Interviewer: A helical glutamate with aromatic neighbors marks this site on the HTH asnC-type domain-containing protein from Bacilli. The binder is a nanobody, numbered sequentially rather than by an antibody scheme.

The target sequence is: MDMLDVKILNILQKNARVTVKQIAEECFISSPSVSTRLQNLEHQGIIKSYQTIVDYQKLNFSIKAYIQCAVNAKIKHDFYRYIEKIPNVVECDCITGDFSMLLKVFFQNTIALDEFINELQTFGDTKTHIVFSTSVGPRGVSFDTTE

The starting nanobody is: QVQLVESGGGPVEAGGSLRLSCAASGRTDDLLYMAWFRQAPGKEREFLSVLNWITGGTSIADSVKGRFTMSRDPAKITVYLQMNGLKPEDTAVYYCAATDGFPLGGYRDPSGWKDWGQGTQVTVSS

Here is the predicted structure of the unmutated complex.
């Protein structure tokens, strides 16, 4: 991966709907060269997917929360099967510390959140943090293009 | 789509017992929750119980706790509502519901459930 690939990644992380022509102009290379580089980055798995960032509050998902859950190892497979079916869970990470799982969730209201927390508590102890505000939202890591 | 068929309703004397059944068919591979609700004349649909299909765990509404028990037969993809100590106020149409995700607004809210049965009448005489 070279400096042009890094520059392309930085451009795409700011606006994934930018055209091949626009990337080519900014990078001072041909459009076919940009297309080839994009295909290689995707094939290598450096670009894993393209996803849309949505403002869920505008869709009546007014509650954003993080939930830690201390899931017992014996029931970890049942936990994963359950979480996979819950569209309100947008991220689930295995973490270090006293709580083995960290969930990022969106719910319409605190009643639905509470019912979900009660279901999670069948897997283990939970700790919930309702988000008041987000100062930095989802975004990419900026890569240094200077040599 | 999941198709749901309730059975086991009917007339019963106060203090008696009934067992309702709800068989699920169709696209059941993604089934997450099944629940029992009831609707008495002139009242809104009331949550009674829910079963988590992944864990087998159940929750029972406080109003019927100790008298009603929910269970399942995974092989038949069927849930049951065992109703003991029946009272005239338990007279209602009993509905089975199913969902492949966490219901929007929570599982106690009937408006969030995708699939419903036709209902079965339970009538408790004094």
């Amino acid at each position: 991966m070279d400096m042009l690939d890094v520059k392309i990644l930085n451009i795409l992380q700011k606006n994934a709907r930018v055209t091949v022509k626009q990337i080519a102009e900014e990078c001072f290379i041909s459009s076919p060269s940009v297309s080839t580089r994009l295909q290689n980055l995707e094939h290598q798995g450096i670009i894993k997917s393209y996803q849309t960032i949505v403002d869920y509050q505008k869709l009546n998902f007014s509650i954003k929360a993080y939930i830690q859950c201390a899931v017992n190892a014996k029931i970890k497979h049942d936990f994963y099967r359950y979480i996979e079916k819950i569209p309100n869970v947008v991220e689930c990470d295995c973490i270090t510390g006293d709580f083995s799982m960290l969930l990022k969730v969106f719910f319409q209201n605190t009643i639905a959140l509470d019912e979900f927390i009660n279901e999670l508590q069948t897997f283990g102890d939970t700790k919930t943090h309702i988000v008041f505000s987000t100062s930095v939202g989802p975004r990419g890591v900026s890569f240094d293009t200077t040599e | 789509q999941v198709q749901l068929v309730e059975s086991g309703g009917g007339p019963v004397e106060a203090g008696g017992s009934l067992r309702l059944s709800c068989a699920a068919s169709g696209r059941t591979d993604d089934l997450l929750y099944m629940a029992w609700f009831r609707q008495a004349p002139g009242k809104e649909r009331e949550f009674l119980s829910v079963l988590n299909w992944i864990t087998g765990g159940t929750s029972i509404a406080d109003s019927v706790k100790g008298r009603f028990t929910m269970s399942r037969d995974p092989a038949k993809i069927t849930v049951y509502l065992q109703m003991n100590g029946l009272k005239p106020e338990d007279t209602a149409v009993y509905y089975c519901a199913a969902t492949d995700g966490f219901p929007l607004g929570g599982y106690r809210d009937p408006s969030g459930w995708k699939d419903w049965g036709q209902g079965t009448q339970v009538t408790v005489s004094s």

How do they meet?

Designer: Every structure and every change in binding described here is computed, with none of it measured. The glutamate is target E119, which takes hydrogen bonds from binder Y33 and N52. Binder F102 lies among target I86, F107 and F116, and binder L104 rests against target F61. Salt bridges join binder D30 to target K85 and binder R108 to target E115.

Interviewer: What happens with L31->F in CDR1 and T55->Y in CDR2?

Designer: The variant underperforms the starting design in silico. Originally L31 only grazes target K85, while T55 rests against target F123. The variant has no reliably predicted placement, so contacts cannot explain the loss, and neither new ring can be blamed alone.

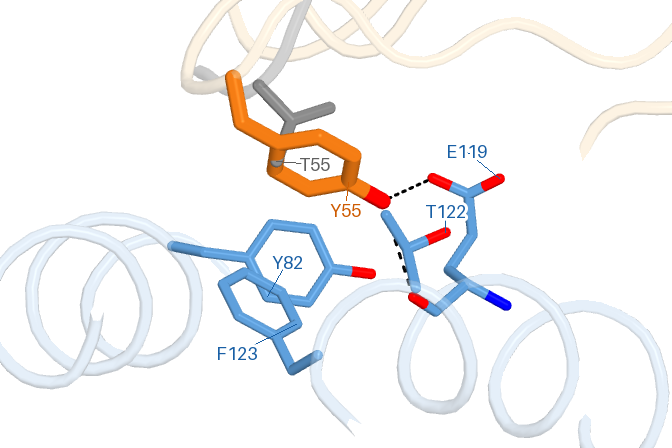
T55->Y near target Y82, E119, T122 and F123, with the old side chain gray, the new one orange and target residues blue. These views use one predicted model apiece and draw its polar contacts as dashes; a bond that most other predictions lack is treated as absent in the text.

Interviewer: And S59->E, in CDR2?

Designer: Predicted binding is essentially unchanged. Neither serine nor glutamate keeps a steady contact with the target, so the added charge seems to have no partner. The starting design remains the current lead.

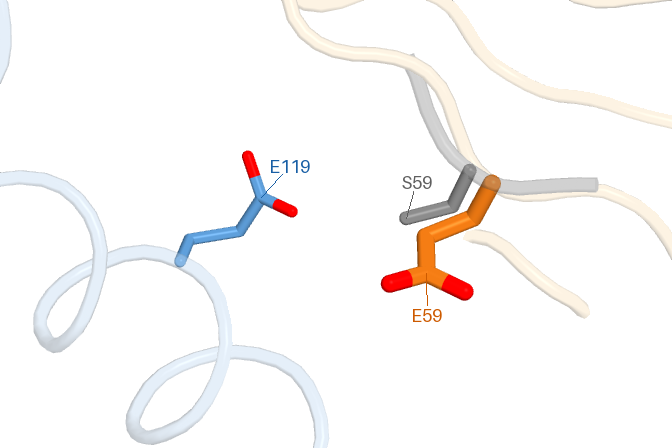
S59->E, shown with target E119.

Interviewer: How does N52->F fare in the same loop?

Designer: It brings a large predicted loss. Asparagine donates a hydrogen bond to target E119, which a phenylalanine side chain cannot do. Losing that bond or crowding the site could be responsible, but the modelled complex is too uncertain to tell.

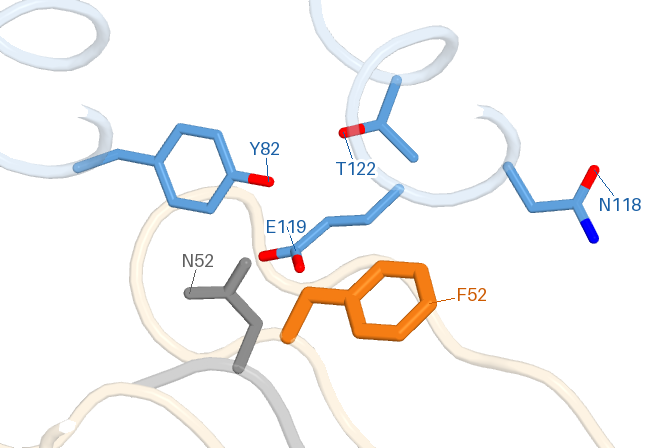
N52->F beside target Y82, N118, E119 and T122.

Interviewer: What about Y107->F, in the binder's CDR3?

Designer: Predicted binding is improved, and this becomes the current lead. Both rings lie against target E115 and E119, and the hydrogen bond to E115 survives because it comes from the backbone. Binder L104 gains contact with target P87, while binder T55 and R108 lose their packing against target F123 and E115, respectively. The hydroxyl appears dispensable, though why removing it helps is unclear.

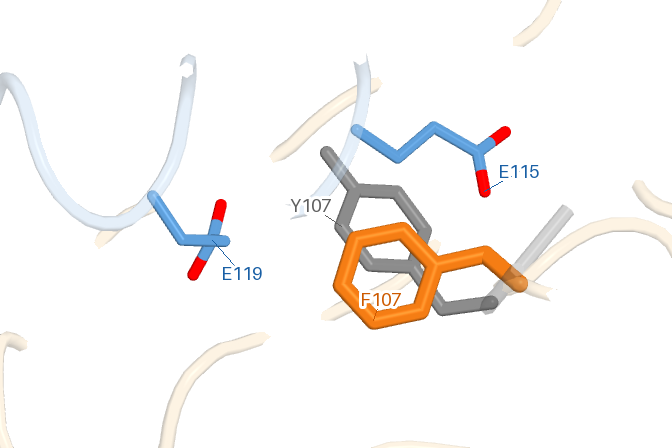
Binder Y107->F beside target E115 and E119.

Interviewer: Next door, what does G106->R do?

Designer: The calculation strongly disfavors it. Glycine just brushes target A112 and E115. An arginine might seem a natural partner for that glutamate, but no dependable arrangement emerges. My inference is that the loop needs glycine's small size or backbone freedom.

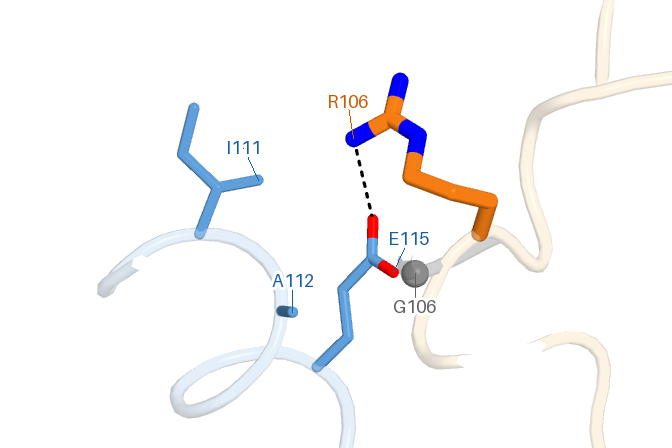
G106->R near target I111, A112 and E115.

Interviewer: And binder F107->H?

Designer: Predicted binding is reduced, so phenylalanine stays. Histidine keeps the backbone bond to target E115 and the packing against both glutamates. However, binder Y33 loses its hydrogen bond to target E119, and binder L104 loses target P87. Taken with tyrosine, this suggests that a nonpolar ring suits the position best.

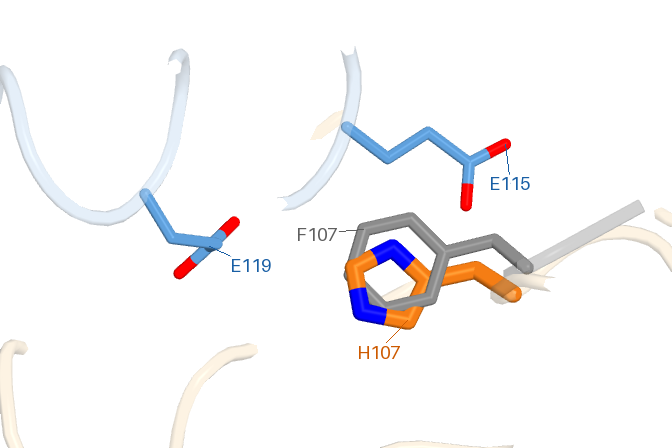
Binder F107->H beside target E115 and E119.

Interviewer: What comes of S59->P, in CDR2?

Designer: A predicted gain, which is carried forward. Proline, like the serine it replaces, only skims target E119. The differences lie along the loop, where binder I54 gains packing against target R81 and K85, and binder T55 recovers target F123. Proline restricts the backbone, so it may hold CDR2 in a useful shape, as glutamate would not.

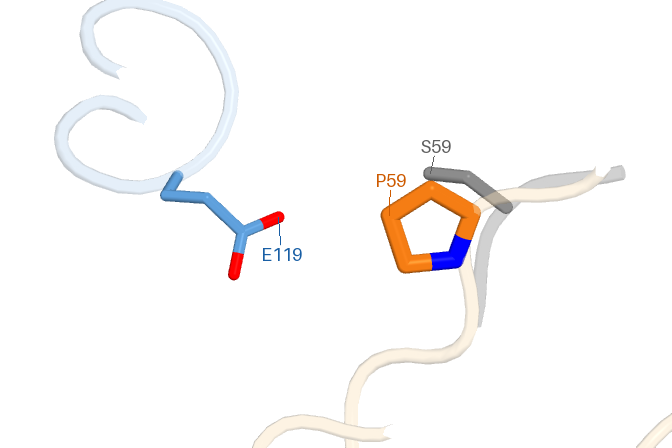
S59->P, shown with target E119.

Interviewer: How about N52->S together with G57->Y, both in CDR2?

Designer: The pair outperforms the current lead in silico and replaces it. Serine preserves the hydrogen bond to target E119, and tyrosine lies across target N118 and E119, where glycine had no lasting contact. Binder T55 adds a hydrogen bond to E119, and binder L104 reaches target Q108. In exchange, target Y82 loses its contact with binder L32 and its hydrogen bond with binder Y33, and binder F107 leaves E119. Fuller engagement of the glutamate by CDR2 may explain the gain, but the substitutions cannot be credited separately.

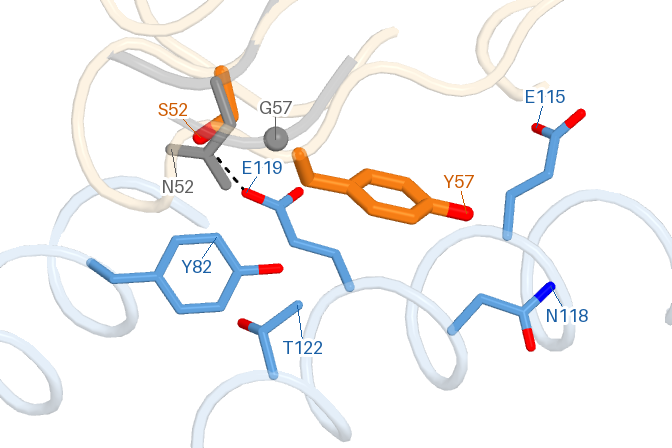
G57->Y and N52->S with target Y82, E115, N118, E119 and T122.

Interviewer: And G101->R with P110->L, in CDR3?

Designer: This is computed to be favorable, and both enter the current lead. Glycine only grazed target K85, whereas arginine rests against target P87. Binder position 110 has no steady contact either way. Binder F102 gains a backbone-to-backbone hydrogen bond with target K85 and gives up packing against E115. Binder L104 trades target Q108 for P87 and adds a backbone hydrogen bond to target N88. The loop seems to settle along this stretch of the target, though either substitution could be the cause.

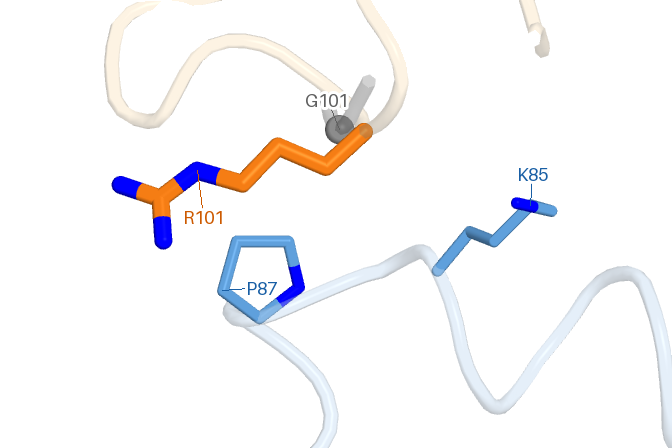
G101->R beside target K85 and P87.

Interviewer: What do D100->E and L104->I do in that loop?

Designer: They leave predicted binding about level and are not kept. Either acid at binder position 100 makes only glancing contact with target K85. Isoleucine reproduces leucine's packing against target F61 and P87 and the backbone bond to N88, as one might expect of a similarly sized hydrophobic residue.

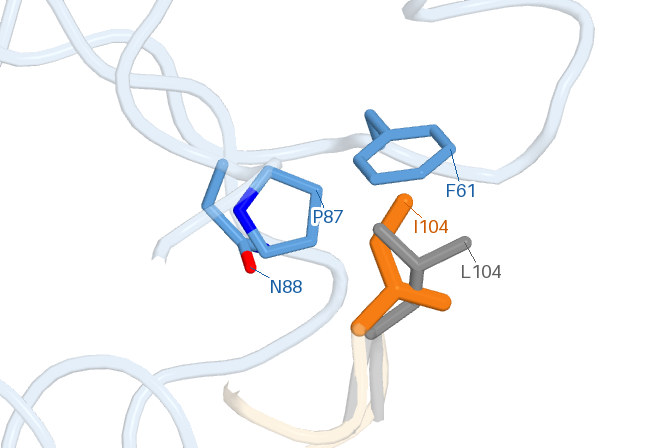
L104->I with target F61, P87 and N88.

Interviewer: How does I54->T fare, in CDR2?

Designer: It underperforms in silico. Isoleucine spans target R81, Y82 and K85, while threonine retains only Y82. Arginine and lysine have long hydrocarbon stems, and the smaller, more polar threonine probably covers them less well.

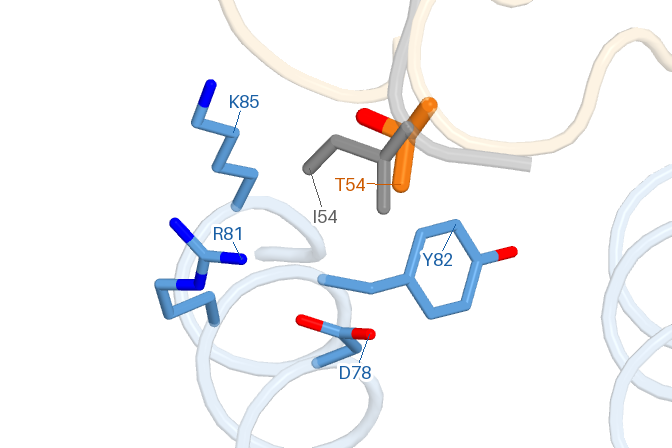
I54->T near target D78, R81, Y82 and K85.

Interviewer: And L104->G, in CDR3?

Designer: Predicted binding is sharply reduced. The packing against target F61 and P87 disappears, leaving faint contacts with N88, Q108 and A112. The backbone bond to N88 goes too, as does the one between binder F102 and target K85. The hydrophobic side chain likely anchors the loop so that those bonds can form.

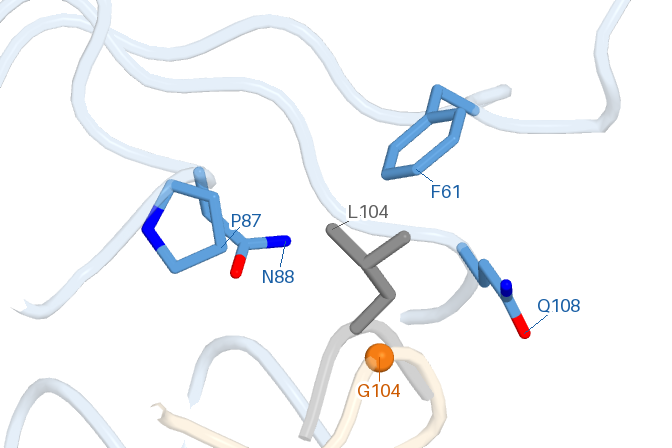
L104->G with target F61, P87, N88 and Q108.

Interviewer: What is the effect of Y57->I, in CDR2?

Designer: It is computed to be about neutral, and tyrosine stays. In the current lead the ring covers target N118, E119 and T122, whereas isoleucine meets only E119. The ring's wider reach apparently adds little.

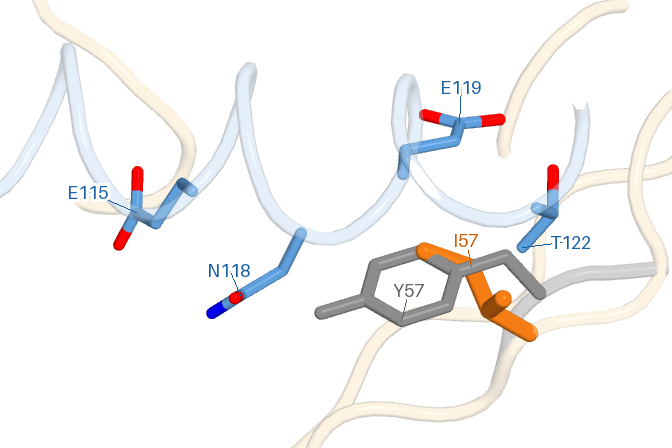
Y57->I near target E115, N118, E119 and T122.

Interviewer: Suppose D30->A in CDR1 comes with S52->Y in CDR2?

Designer: That variant is strongly disfavored by the calculation. Alanine loses the backbone hydrogen bond to target K85. Tyrosine presses against target Y82 and E119 but lacks serine's hydrogen bond to the glutamate, and binder I54 loses target R81, Y82 and K85. A bulky ring may push CDR2 away, which would also fit N52->F, but D30->A could share the blame.

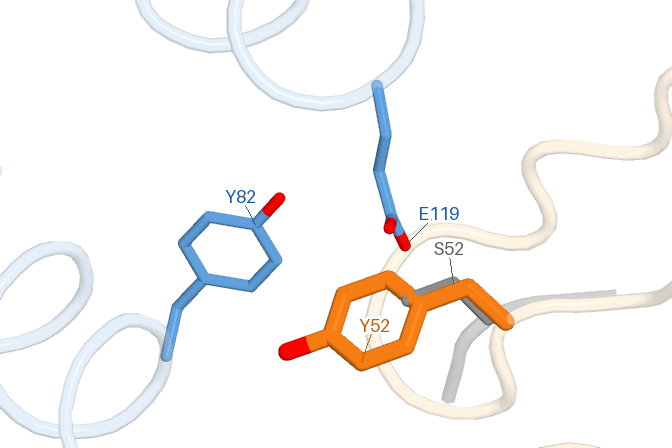
S52->Y beside target Y82 and E119.

Interviewer: What about L31->I, in CDR1?

Designer: There is no appreciable predicted change, so leucine remains. Neither isomer holds a contact with the target, which presumably leaves little for the different branching to affect.

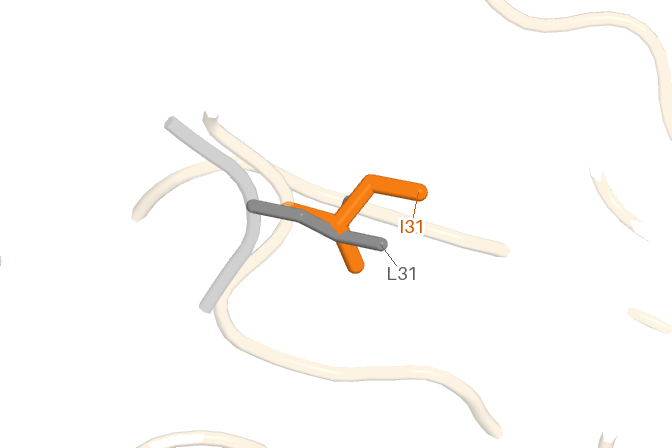
L31->I, with no target residue near enough to be drawn.

Interviewer: And Y57->S in CDR2 combined with F102->P in CDR3?

Designer: The predicted loss is large. Serine gives up tyrosine's packing and merely brushes target T122. Proline keeps target I86 but loses target F107 and F116, along with the backbone bond to K85. Binder L104 loses target P87 and N88, and the salt bridge from binder R108 to target E115 breaks, although binder G105 gains a backbone bond to target N109. Proline lacks both an aromatic ring and a backbone NH, making it a plausible cause, but its effect is not isolated.

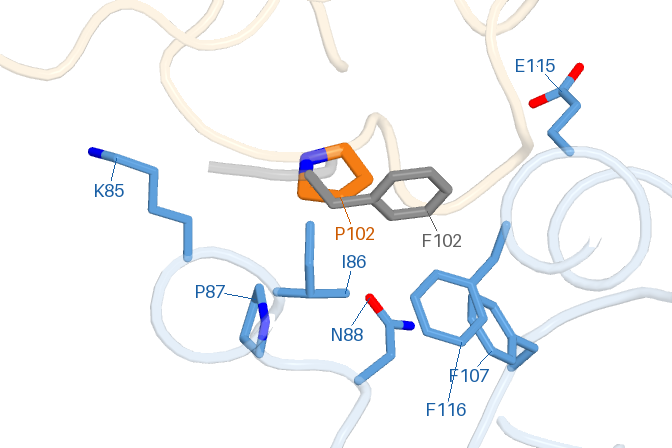
F102->P among target K85, I86, P87, N88, F107, E115 and F116.

Interviewer: How does G106->S compare with the current lead?

Designer: It is computed to be highly unfavorable. Serine makes firmer contact with target A112 than glycine does, but CDR3's backbone bonding shifts: binder G105 bonds to target N109, and binder L104 loses its bond to target N88. Since arginine also fares badly, even a small side chain may be enough to disturb this turn.

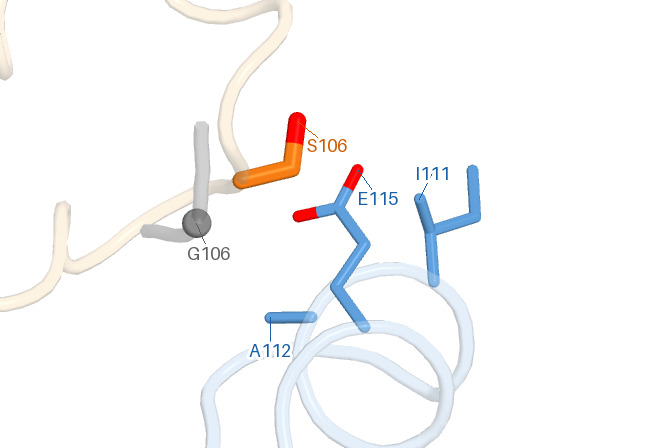
G106->S near target I111, A112 and E115.

Interviewer: And R101->K, also in CDR3?

Designer: Predicted binding is roughly unchanged, and arginine is retained. Lysine only skims target K85 and P87, where arginine rests against P87. That packing therefore seems unnecessary, and because both are positive, the variant does not test whether charge matters.

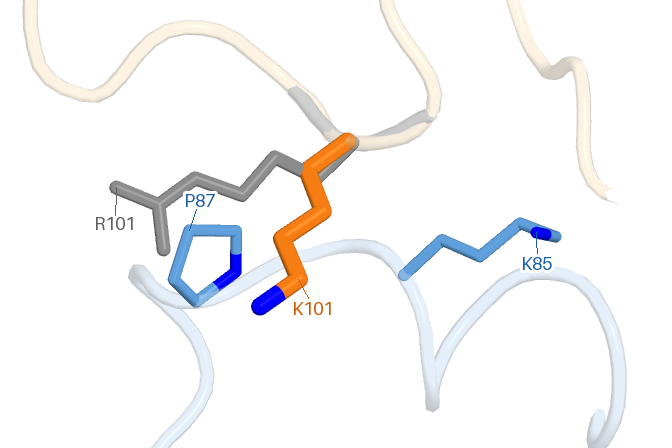
R101->K beside target K85 and P87.

Interviewer: Which design comes out best overall?

Designer: The one carrying N52->S, G57->Y, S59->P, G101->R, Y107->F and P110->L. It far outperforms the starting nanobody in silico, and its interface is predicted with confidence.

Its sequence is: QVQLVESGGGPVEAGGSLRLSCAASGRTDDLLYMAWFRQAPGKEREFLSVLSWITGYTPIADSVKGRFTMSRDPAKITVYLQMNGLKPEDTAVYYCAATDRFPLGGFRDLSGWKDWGQGTQVTVSS

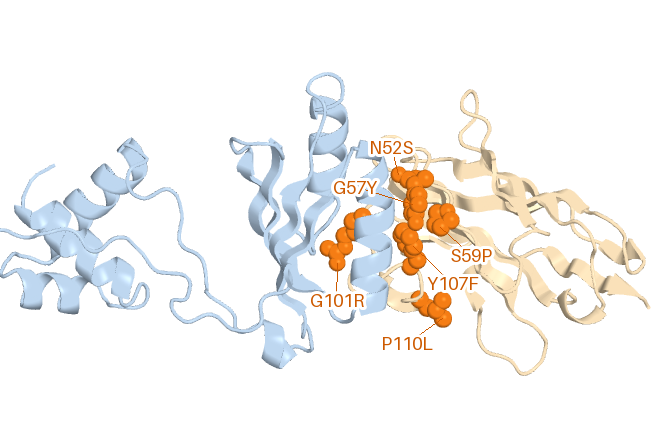
The whole final complex, with the target pale blue, the binder pale orange and side chains that differ from the start as orange spheres.

Interviewer: So what does this target want from a binder?

Designer: Around target E119, the predictions favor hydrogen bond donors: binder Y33, T55 and a small polar residue at 52. Nearby, they favor hydrophobic I54 against target R81, Y82 and K85, and proline at binder 59, with tyrosine or isoleucine doing about equally well at 57.

In CDR3, the favored design sets F102 among target I86, F107 and F116, and a branched hydrophobic residue at 104 against target F61 and P87, with backbone bonds to target K85 and N88. Target E115 is met by the binder's F107 and a salt bridge from R108.

The predictions argue against aromatic bulk at binder 52, threonine at 54, histidine at 107, removing the side chain at 104 and replacing G106. Proline at 102 is suspect as well. Conservative substitutions at binder 31, 100 and 101 appear to be tolerated.